The starting design was a 116-residue nanobody set against a polymerase nucleotidyl transferase domain-containing protein from the Terrabacteria group. It sat across a target helix and a neighbouring strand. Nothing here was measured: every structure and outcome was computed.

Target sequence: MAAVTTSRVVASGAAPDLALLRAKREEILRVAERHGASHLRVYGSVARGEARPTSDIDLLVTFERGRSLVDEVELQQELETLLGYHVDIAEDVHHAIRDHVLAEAVSL

Starting nanobody: QLQLVESGGGLVQAGGSMRLSCAASGTLPVLAMGWHRQAPGKQRELVAKIRNGHTYYDDSVKGRFTISRDNTKNTVYLQMNSLKVEDTAVYYCAAVARSGGLYQYWGQGTQVTVSS

In silico complex, binder last:
């Protein structure tokens, strides 16, 4: 087993953006499908074009009924590996921010 | 590697409230926590889950149950209000942690019985 003690890849300083996500769209959707996730939408700073190099990629998804907690965690971590940024998966949004999130969300 | 201890179950009258607690102990970082339930003769089903502050609820409990997590204690709670007879089940705490791969750990369960 290779010990990845810590990836100390010197970050390029690049922020995540919609162009990155669209370029990897097919791969993202394939990973999501394996975990029963669909209707992927980007929200937050990436959707607004305001992301910084340390920003998370915020995704709203829908999971098939009966999927486990493990599927959600695996999806998050596989997408982090694929994209090179922290990924935050939400299936539902708090009511207080729902209108804001839905207004900015961009479908993949 | 990770142990889950539920508490708070018991007997309650319909319309009542109950709070379940589940403490996760061990050295592994807990990535997600949730509650499942299994009624007699039925399959175990997800009730609620919480990860990174994001919550999800089964439609049958939405608006009545609230999941929360105290990250400083690795403890998850389920506040159950407006309880119905159909909420009667064994409630299981679940947690996901990484130990080489990702594993879901289960508590032993706590009985919740709602009487009419």
């Amino acid at each position: 087993m290779a010990a990845v003690t810590t990836s100390r890849v010197v970050a390029s300083g690049a922020a995540p953006d919609l162009a990155l996500l669209r370029a990897k769209r097919e791969e993202i959707l394939r990973v999501a499908e394996r975990h029963g996730a669909s209707h992927l939408r980007v929200y937050g700073s990436v959707a607004r074009g305001e992301a910084r190099p340390t920003s998370d990629i915020d995704l709203l998804v829908t999971f098939e009924r009966g999927r486990s907690l493990v599927d959600e965690v695996e999806l998050q971590q596989e997408l982090e590996t694929l994209l090179g940024y922290h990924v935050d998966i939400a299936e539902d949004v708090h009511h207080a921010i729902r209108d804001h999130v839905l207004a900015e969300a961009v479908s993949l | 590697q990770l142990q889950l201890v539920e508490s708070g179950g018991g007997l309650v009258q319909a319309g009542g409230s109950m709070r379940l607690s589940c403490a996760a102990s061990g050295t592994l970082p807990v990535l997600a926590m949730g509650w499942h339930r299994q009624a007699p003769g039925k399959q175990r089903e997800l009730v609620a889950k919480i990860r990174n502050g994001h919550t999800y609820y089964d439609d049958s409990v939405k608006g009545r149950f609230t999941i929360s997590r105290d990250n400083t204690k690795n403890t998850v709670y389920l506040q159950m209000n407006s309880l119905k007879v159909e909420d009667t089940a064994v409630y299981y705490c679940a947690a996901v942690a990484r130990s080489g791969g990702l594993y879901q750990y289960w508590g032993q369960g706590t009985q919740v019985t709602v009487s009419s």

Residues are numbered sequentially along each chain, not by an antibody scheme. The binder's L31 in CDR1 and V96, R98, L102 and Q104 in CDR3 met the target helix between L69 and Q77. In CDR2, binder K49 and R51 formed salt bridges to target glutamates, binder H54 and Y56 lay along target D88 to E91, and binder D58 paired with target R65. Each candidate carried a swap in the binder and was compared with the reference, the best design up to that point.

The first candidate, L31V, shortened a CDR1 leucine that rested against target V73. Predicted binding was reduced. The variant could not be placed reliably, so its contacts were unknown, but valine may have been too short to cover that part of the helix.

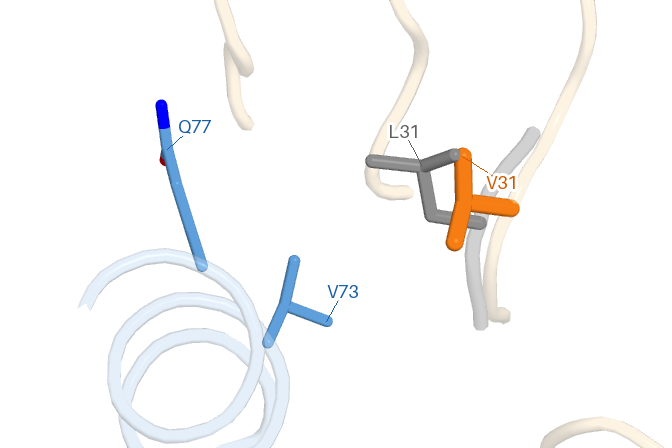
L31V near target V73 and Q77, with the old side chain in gray, the new one in orange and target residues in blue. These views use one predicted model apiece and draw its polar contacts as dashes; a bond that most other predictions lack is treated as absent in the text.

R51G removed a CDR2 arginine that formed a salt bridge with target E72 and hydrogen bonds with target Q76 and the I89 backbone. The swap was predicted to weaken binding, and no dependable pose emerged. Glycine probably left empty a space between helix and strand that needed a substantial side chain.

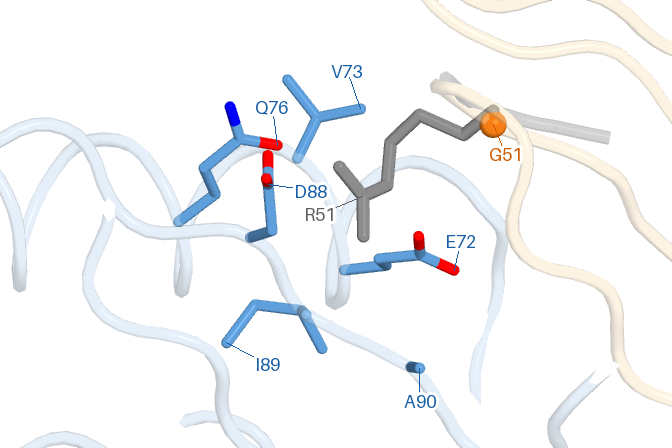
R51G with target E72, V73, Q76 and I89.

In CDR3, L102V replaced a leucine lying against target V73 and E74. Predicted affinity fell. The binding geometry was uncertain, though the shorter valine, which branches next to the backbone, plausibly fitted the helix less well.

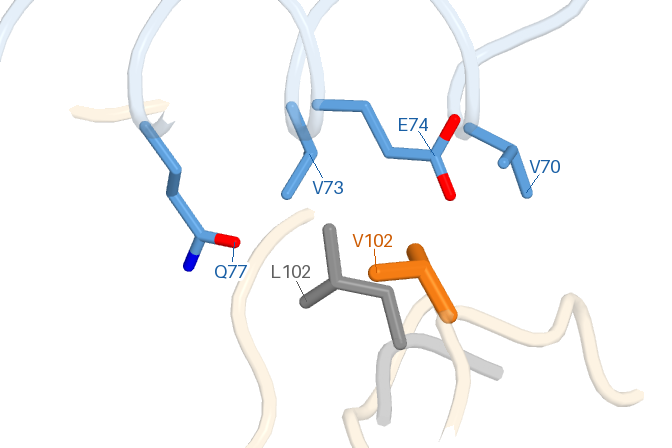
L102V beside target V70, V73, E74 and Q77.

H54I changed a CDR2 histidine that hydrogen-bonded to target D88 and touched target A90. The swap was expected to hurt, and the complex was not modelled with confidence. An isoleucine side chain cannot donate a hydrogen bond, so the aspartate may have lost its partner.

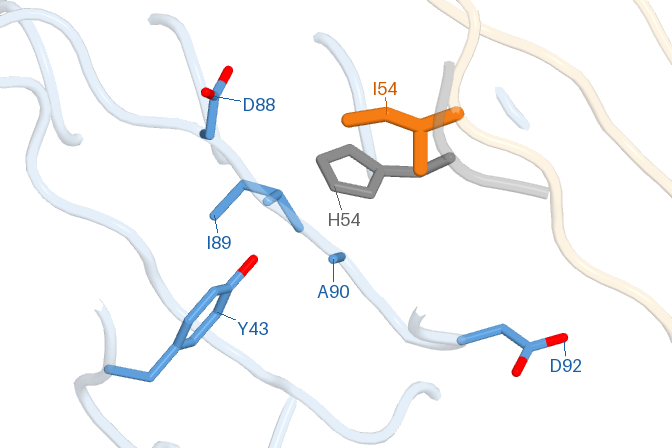
H54I with target D88, I89 and A90.

V96T put a hydroxyl in place of one methyl group on a CDR3 valine nestled among target L69, V70 and V73. Predicted binding was greatly reduced, with no trustworthy pose. Since the two side chains are nearly the same shape, polarity was the likely cause: burying a hydroxyl among hydrocarbons strips away its water without offering a replacement.

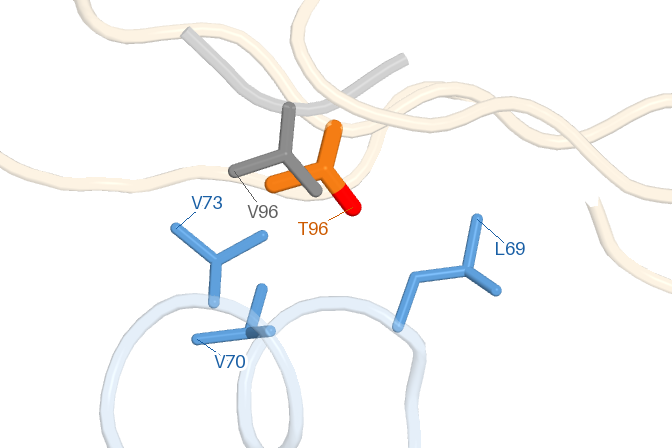
V96T facing target L69, V70 and V73.

R51F exchanged the arginine that linked target E72, Q76 and I89 for an uncharged aromatic ring. Predicted affinity rose, and this candidate became the reference. F51 lay against target E72, V73 and Q76, while the neighbouring binder N52 gained a hydrogen bond to target Q76. Taken with the glycine result, this suggested that covering the helix mattered more here than the salt bridge did.

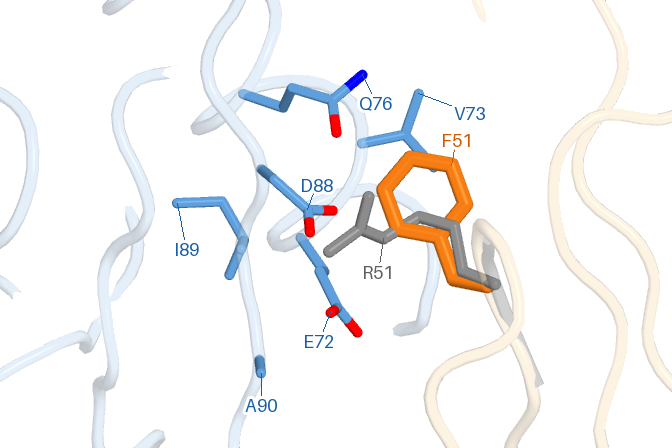
R51F with target E72, V73, Q76 and I89.

On that background, H54N put a small amide where the histidine had met target D88 and A90. The modelled interface improved, making R51F+H54N the reference. N54 kept the hydrogen bond to target D88 and the contact with A90, and added a hydrogen bond to the target I89 backbone. An amide can both donate and accept, which probably suited the exposed edge of the strand.

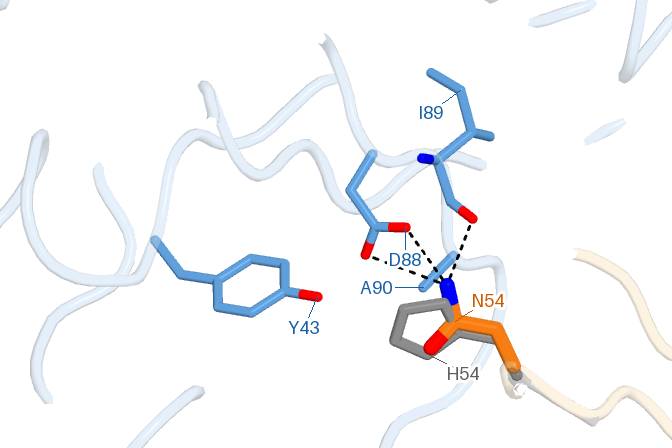
H54N beside target D88, I89 and A90.

L102Q gave a polar tip to the position where leucine touched target V73 and E74. Predicted binding was reduced. Q102 still met target E74 and hydrogen-bonded to target Q77, but it left V73, and binder R98 lost its own bond to Q77. The design seemed to have traded one hydrogen bond for another while giving up a hydrophobic contact.

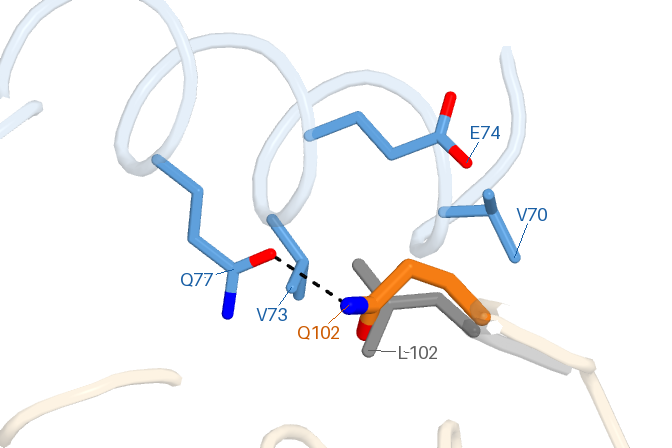
L102Q with target V73, E74 and Q77.

G34R introduced a long, charged side chain at a CDR1 glycine that only grazed target L69. Predicted affinity fell sharply, and no reliable arrangement of the two proteins was found. There was probably little room for arginine, and a nearby leucine would do nothing to offset its charge.

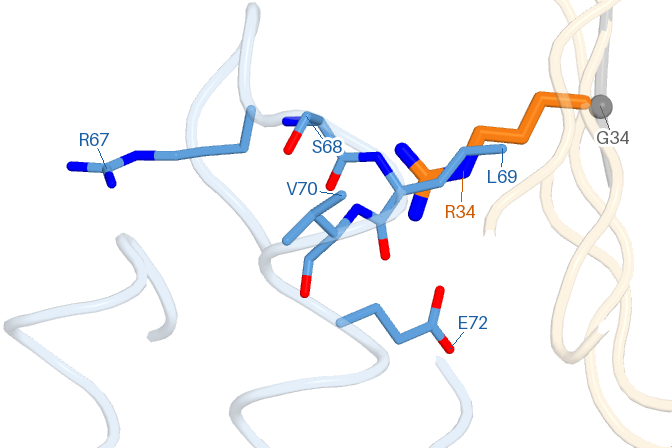
G34R laid onto the earlier design's pose, near target S68, L69 and E72.

Q104W replaced a CDR3 glutamine that, in the reference, touched target L69 and hydrogen-bonded to its backbone. The swap was expected to hurt badly. Without a credible pose the reason remained an inference: the rigid indole may have crowded the start of the helix and failed to reproduce the backbone bond.

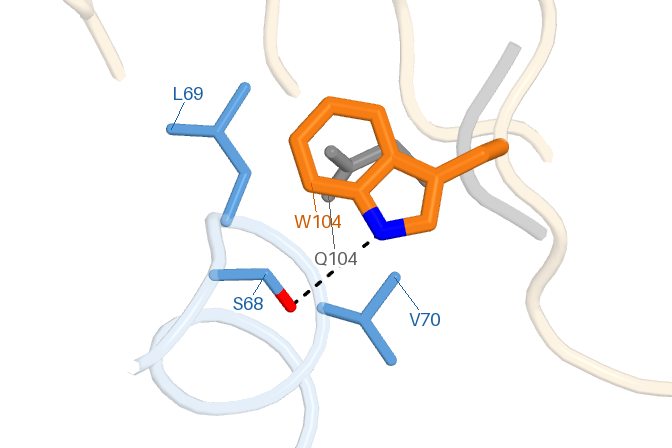
Q104W beside target S68, L69 and V70.

D58G took away the CDR2 aspartate paired with target R65. Predicted binding was much reduced, and the nanobody's placement became uncertain. Losing the charge pair could have contributed, as could the extra backbone flexibility of glycine; this candidate did not separate the two.

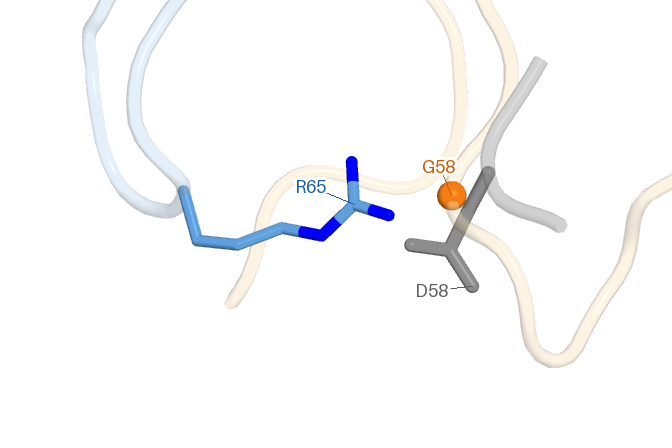
D58G opposite target R65.

Q104Y put a phenol ring in place of the glutamine that held target L69 by side chain and backbone. This was predicted to weaken binding severely, leaving no pose firm enough to interpret. Two aromatics had now behaved alike, suggesting that the site favored a slim, flexible amide over added hydrophobic surface.

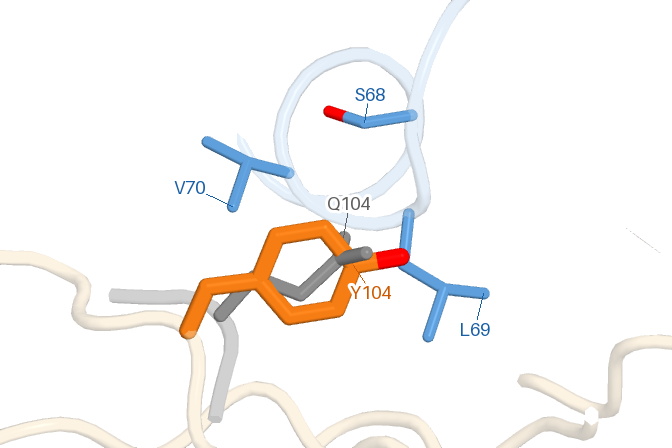
Q104Y with target S68, L69 and V70.

N52Y altered the CDR2 asparagine that had hydrogen-bonded to target Q76 since the arrival of F51. Predicted affinity dropped steeply. The new contacts could not be established, but tyrosine carries its polar group much farther from the backbone and probably could not make the same bond.

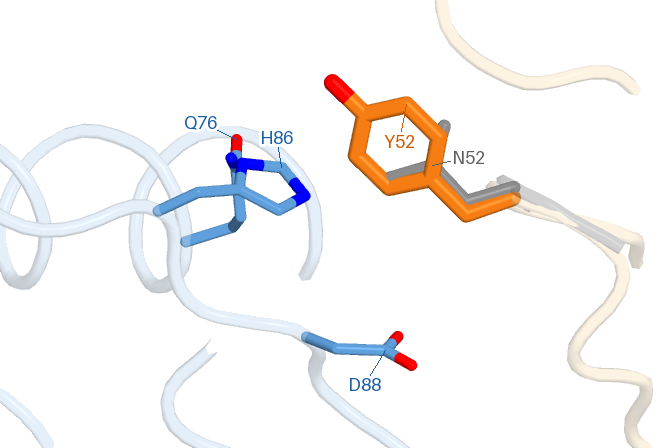
N52Y near target Q76, H86 and D88.

L102I exchanged the leucine on target V73 and E74 for its isomer. The modelled interface deteriorated. I102 kept both contacts and also reached target V70 and Q77, but binder Q104 no longer nestled against target L69. The altered branching may have disturbed that nearby fit, and touching more of the target did not compensate.

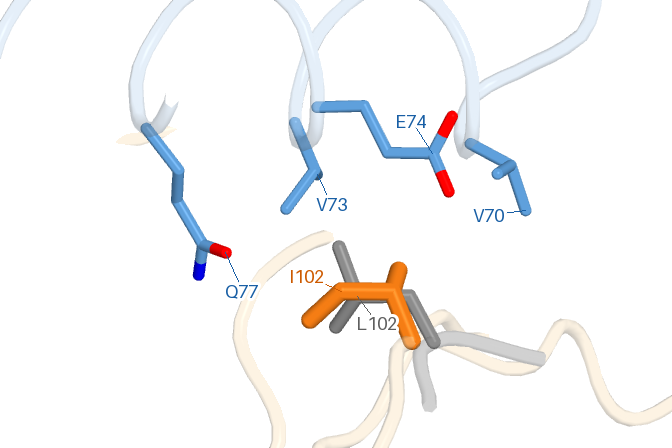
L102I against target V70, V73, E74 and Q77.

N54V removed the amide that bonded to target D88 and the I89 backbone and touched A90. Predicted binding was greatly reduced, with no well-defined complex. Like isoleucine earlier, valine offered no side-chain hydrogen bonds, which supported the idea that this position needed a polar group.

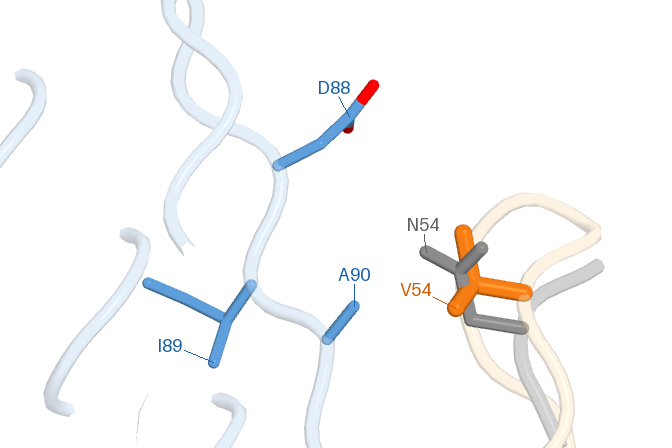
N54V beside target D88, I89 and A90.

L31Y placed an aromatic ring where leucine had rested on target V73. The swap was predicted to strengthen binding, and L31Y+R51F+H54N became the reference. Y31 had the same partner, target V73, so the contacts alone did not explain the gain. Broader coverage by the ring would fit both this result and the loss with the smaller valine.

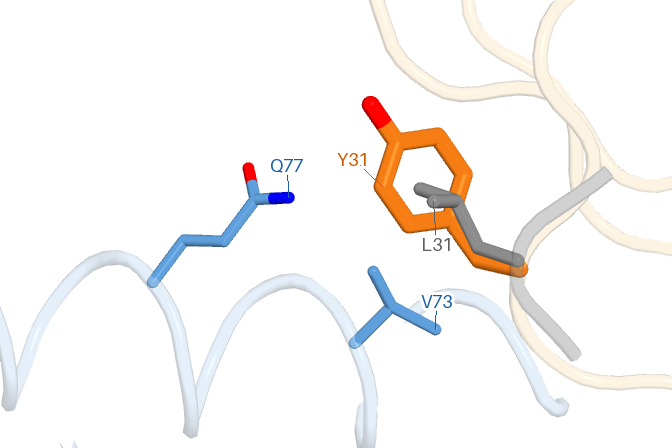
L31Y with target V73 and Q77.

F51R restored the original arginine in place of the ring lying on target E72, V73 and Q76. The modelled interface deteriorated markedly. R51 recovered its salt bridge to target E72 and its hydrogen bonds to Q76 and the I89 backbone, but did not touch V73. Binder N52 lost its bond to target Q76, and a salt bridge that had formed between binder framework residue E45 and target R65 also disappeared. Arginine's own polar contacts apparently did not repay these losses.

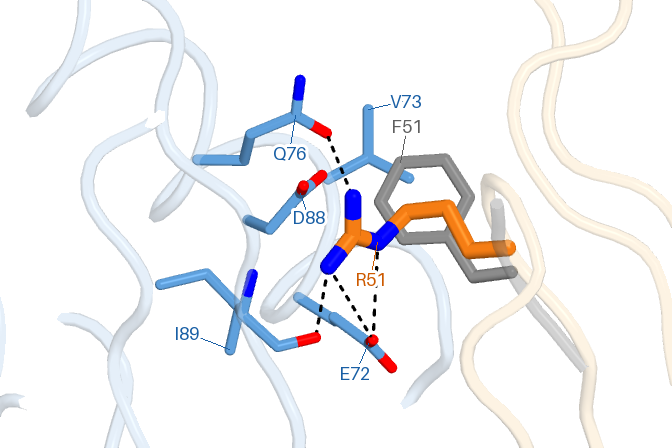
F51R among target E72, V73, Q76 and I89.

A94P changed an alanine at the base of CDR3 that made only glancing contact with target L69. Predicted affinity fell. P94 sat more fully against that leucine, so the contacts did not account for the decline. Proline lacks a backbone NH and restricts the chain, which may have strained the strand leading into the loop.

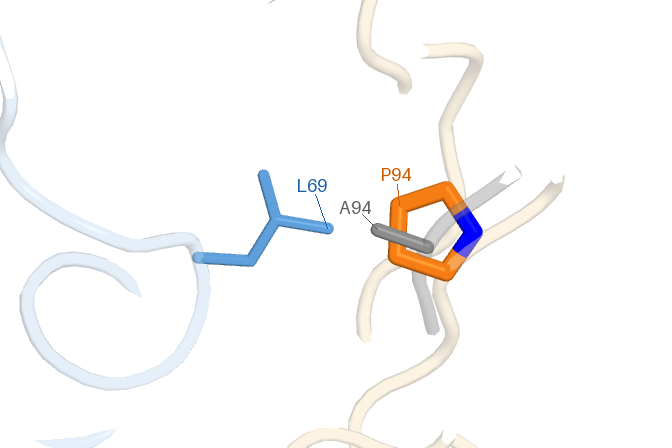
A94P next to target L69.

Y103A trimmed a CDR3 tyrosine that just brushed target V70. Predicted binding was essentially unchanged, and the reference kept its tyrosine. A103 made similarly marginal contact, suggesting that the ring contributed little even though both adjacent binder positions were sensitive to swaps.

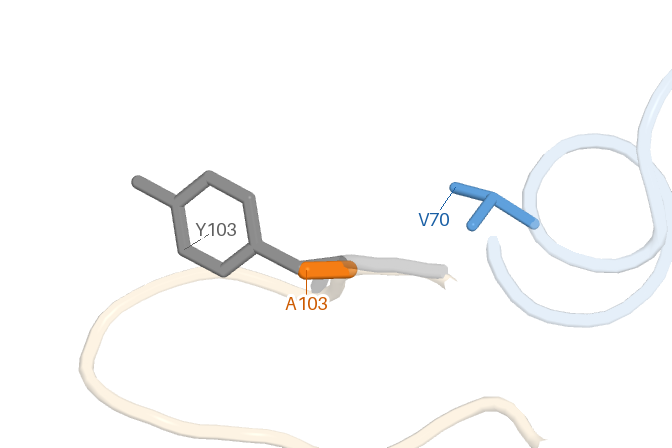
Y103A near target V70.

The best design overall was L31Y+R51F+H54N. Its predicted binding was much improved over the start, and its interface was modelled with confidence.

Final nanobody: QLQLVESGGGLVQAGGSMRLSCAASGTLPVYAMGWHRQAPGKQRELVAKIFNGNTYYDDSVKGRFTISRDNTKNTVYLQMNSLKVEDTAVYYCAAVARSGGLYQYWGQGTQVTVSS

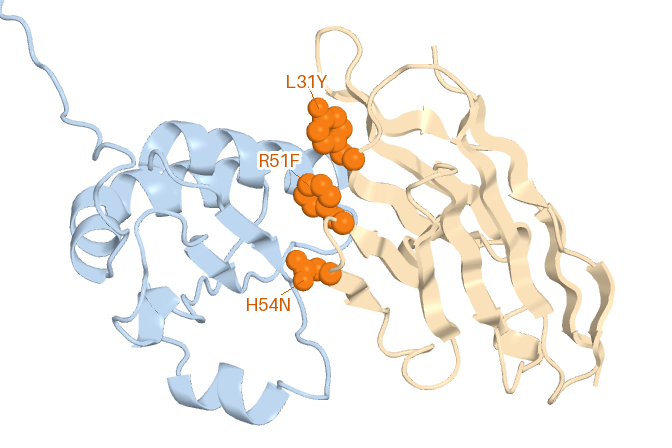
The whole final complex, with the target in pale blue, the binder in pale orange and the side chains of L31Y+R51F+H54N as orange spheres.

The predictions favored a binder that closely covered the hydrophobic helix face of target L69, V70 and V73. That meant nonpolar valine at binder position 96, leucine in particular at 102, and aromatic rings at 31 and 51. Around this patch they favored amides on the binder: N52 for target Q76, N54 for target D88 and the I89 backbone, and Q104 for the target L69 backbone.

Charged residues completed the final model, with binder K49 pairing with target E72 and E91, binder E45 with target R65, and binder K62 with target D92, while binder R98 hydrogen-bonded to target Q77. None of these was tested by a swap. Aspartate was strongly preferred to glycine at binder position 58, although its salt bridge was absent from the final model.

On the binder, the predictions argued against shrinking positions 31, 51 or 102, adding a hydroxyl at 96, returning to arginine at 51, and using branched hydrophobic residues at 54. They also disfavored arginine at 34, tyrosine at 52, proline at 94 and large aromatics at 104.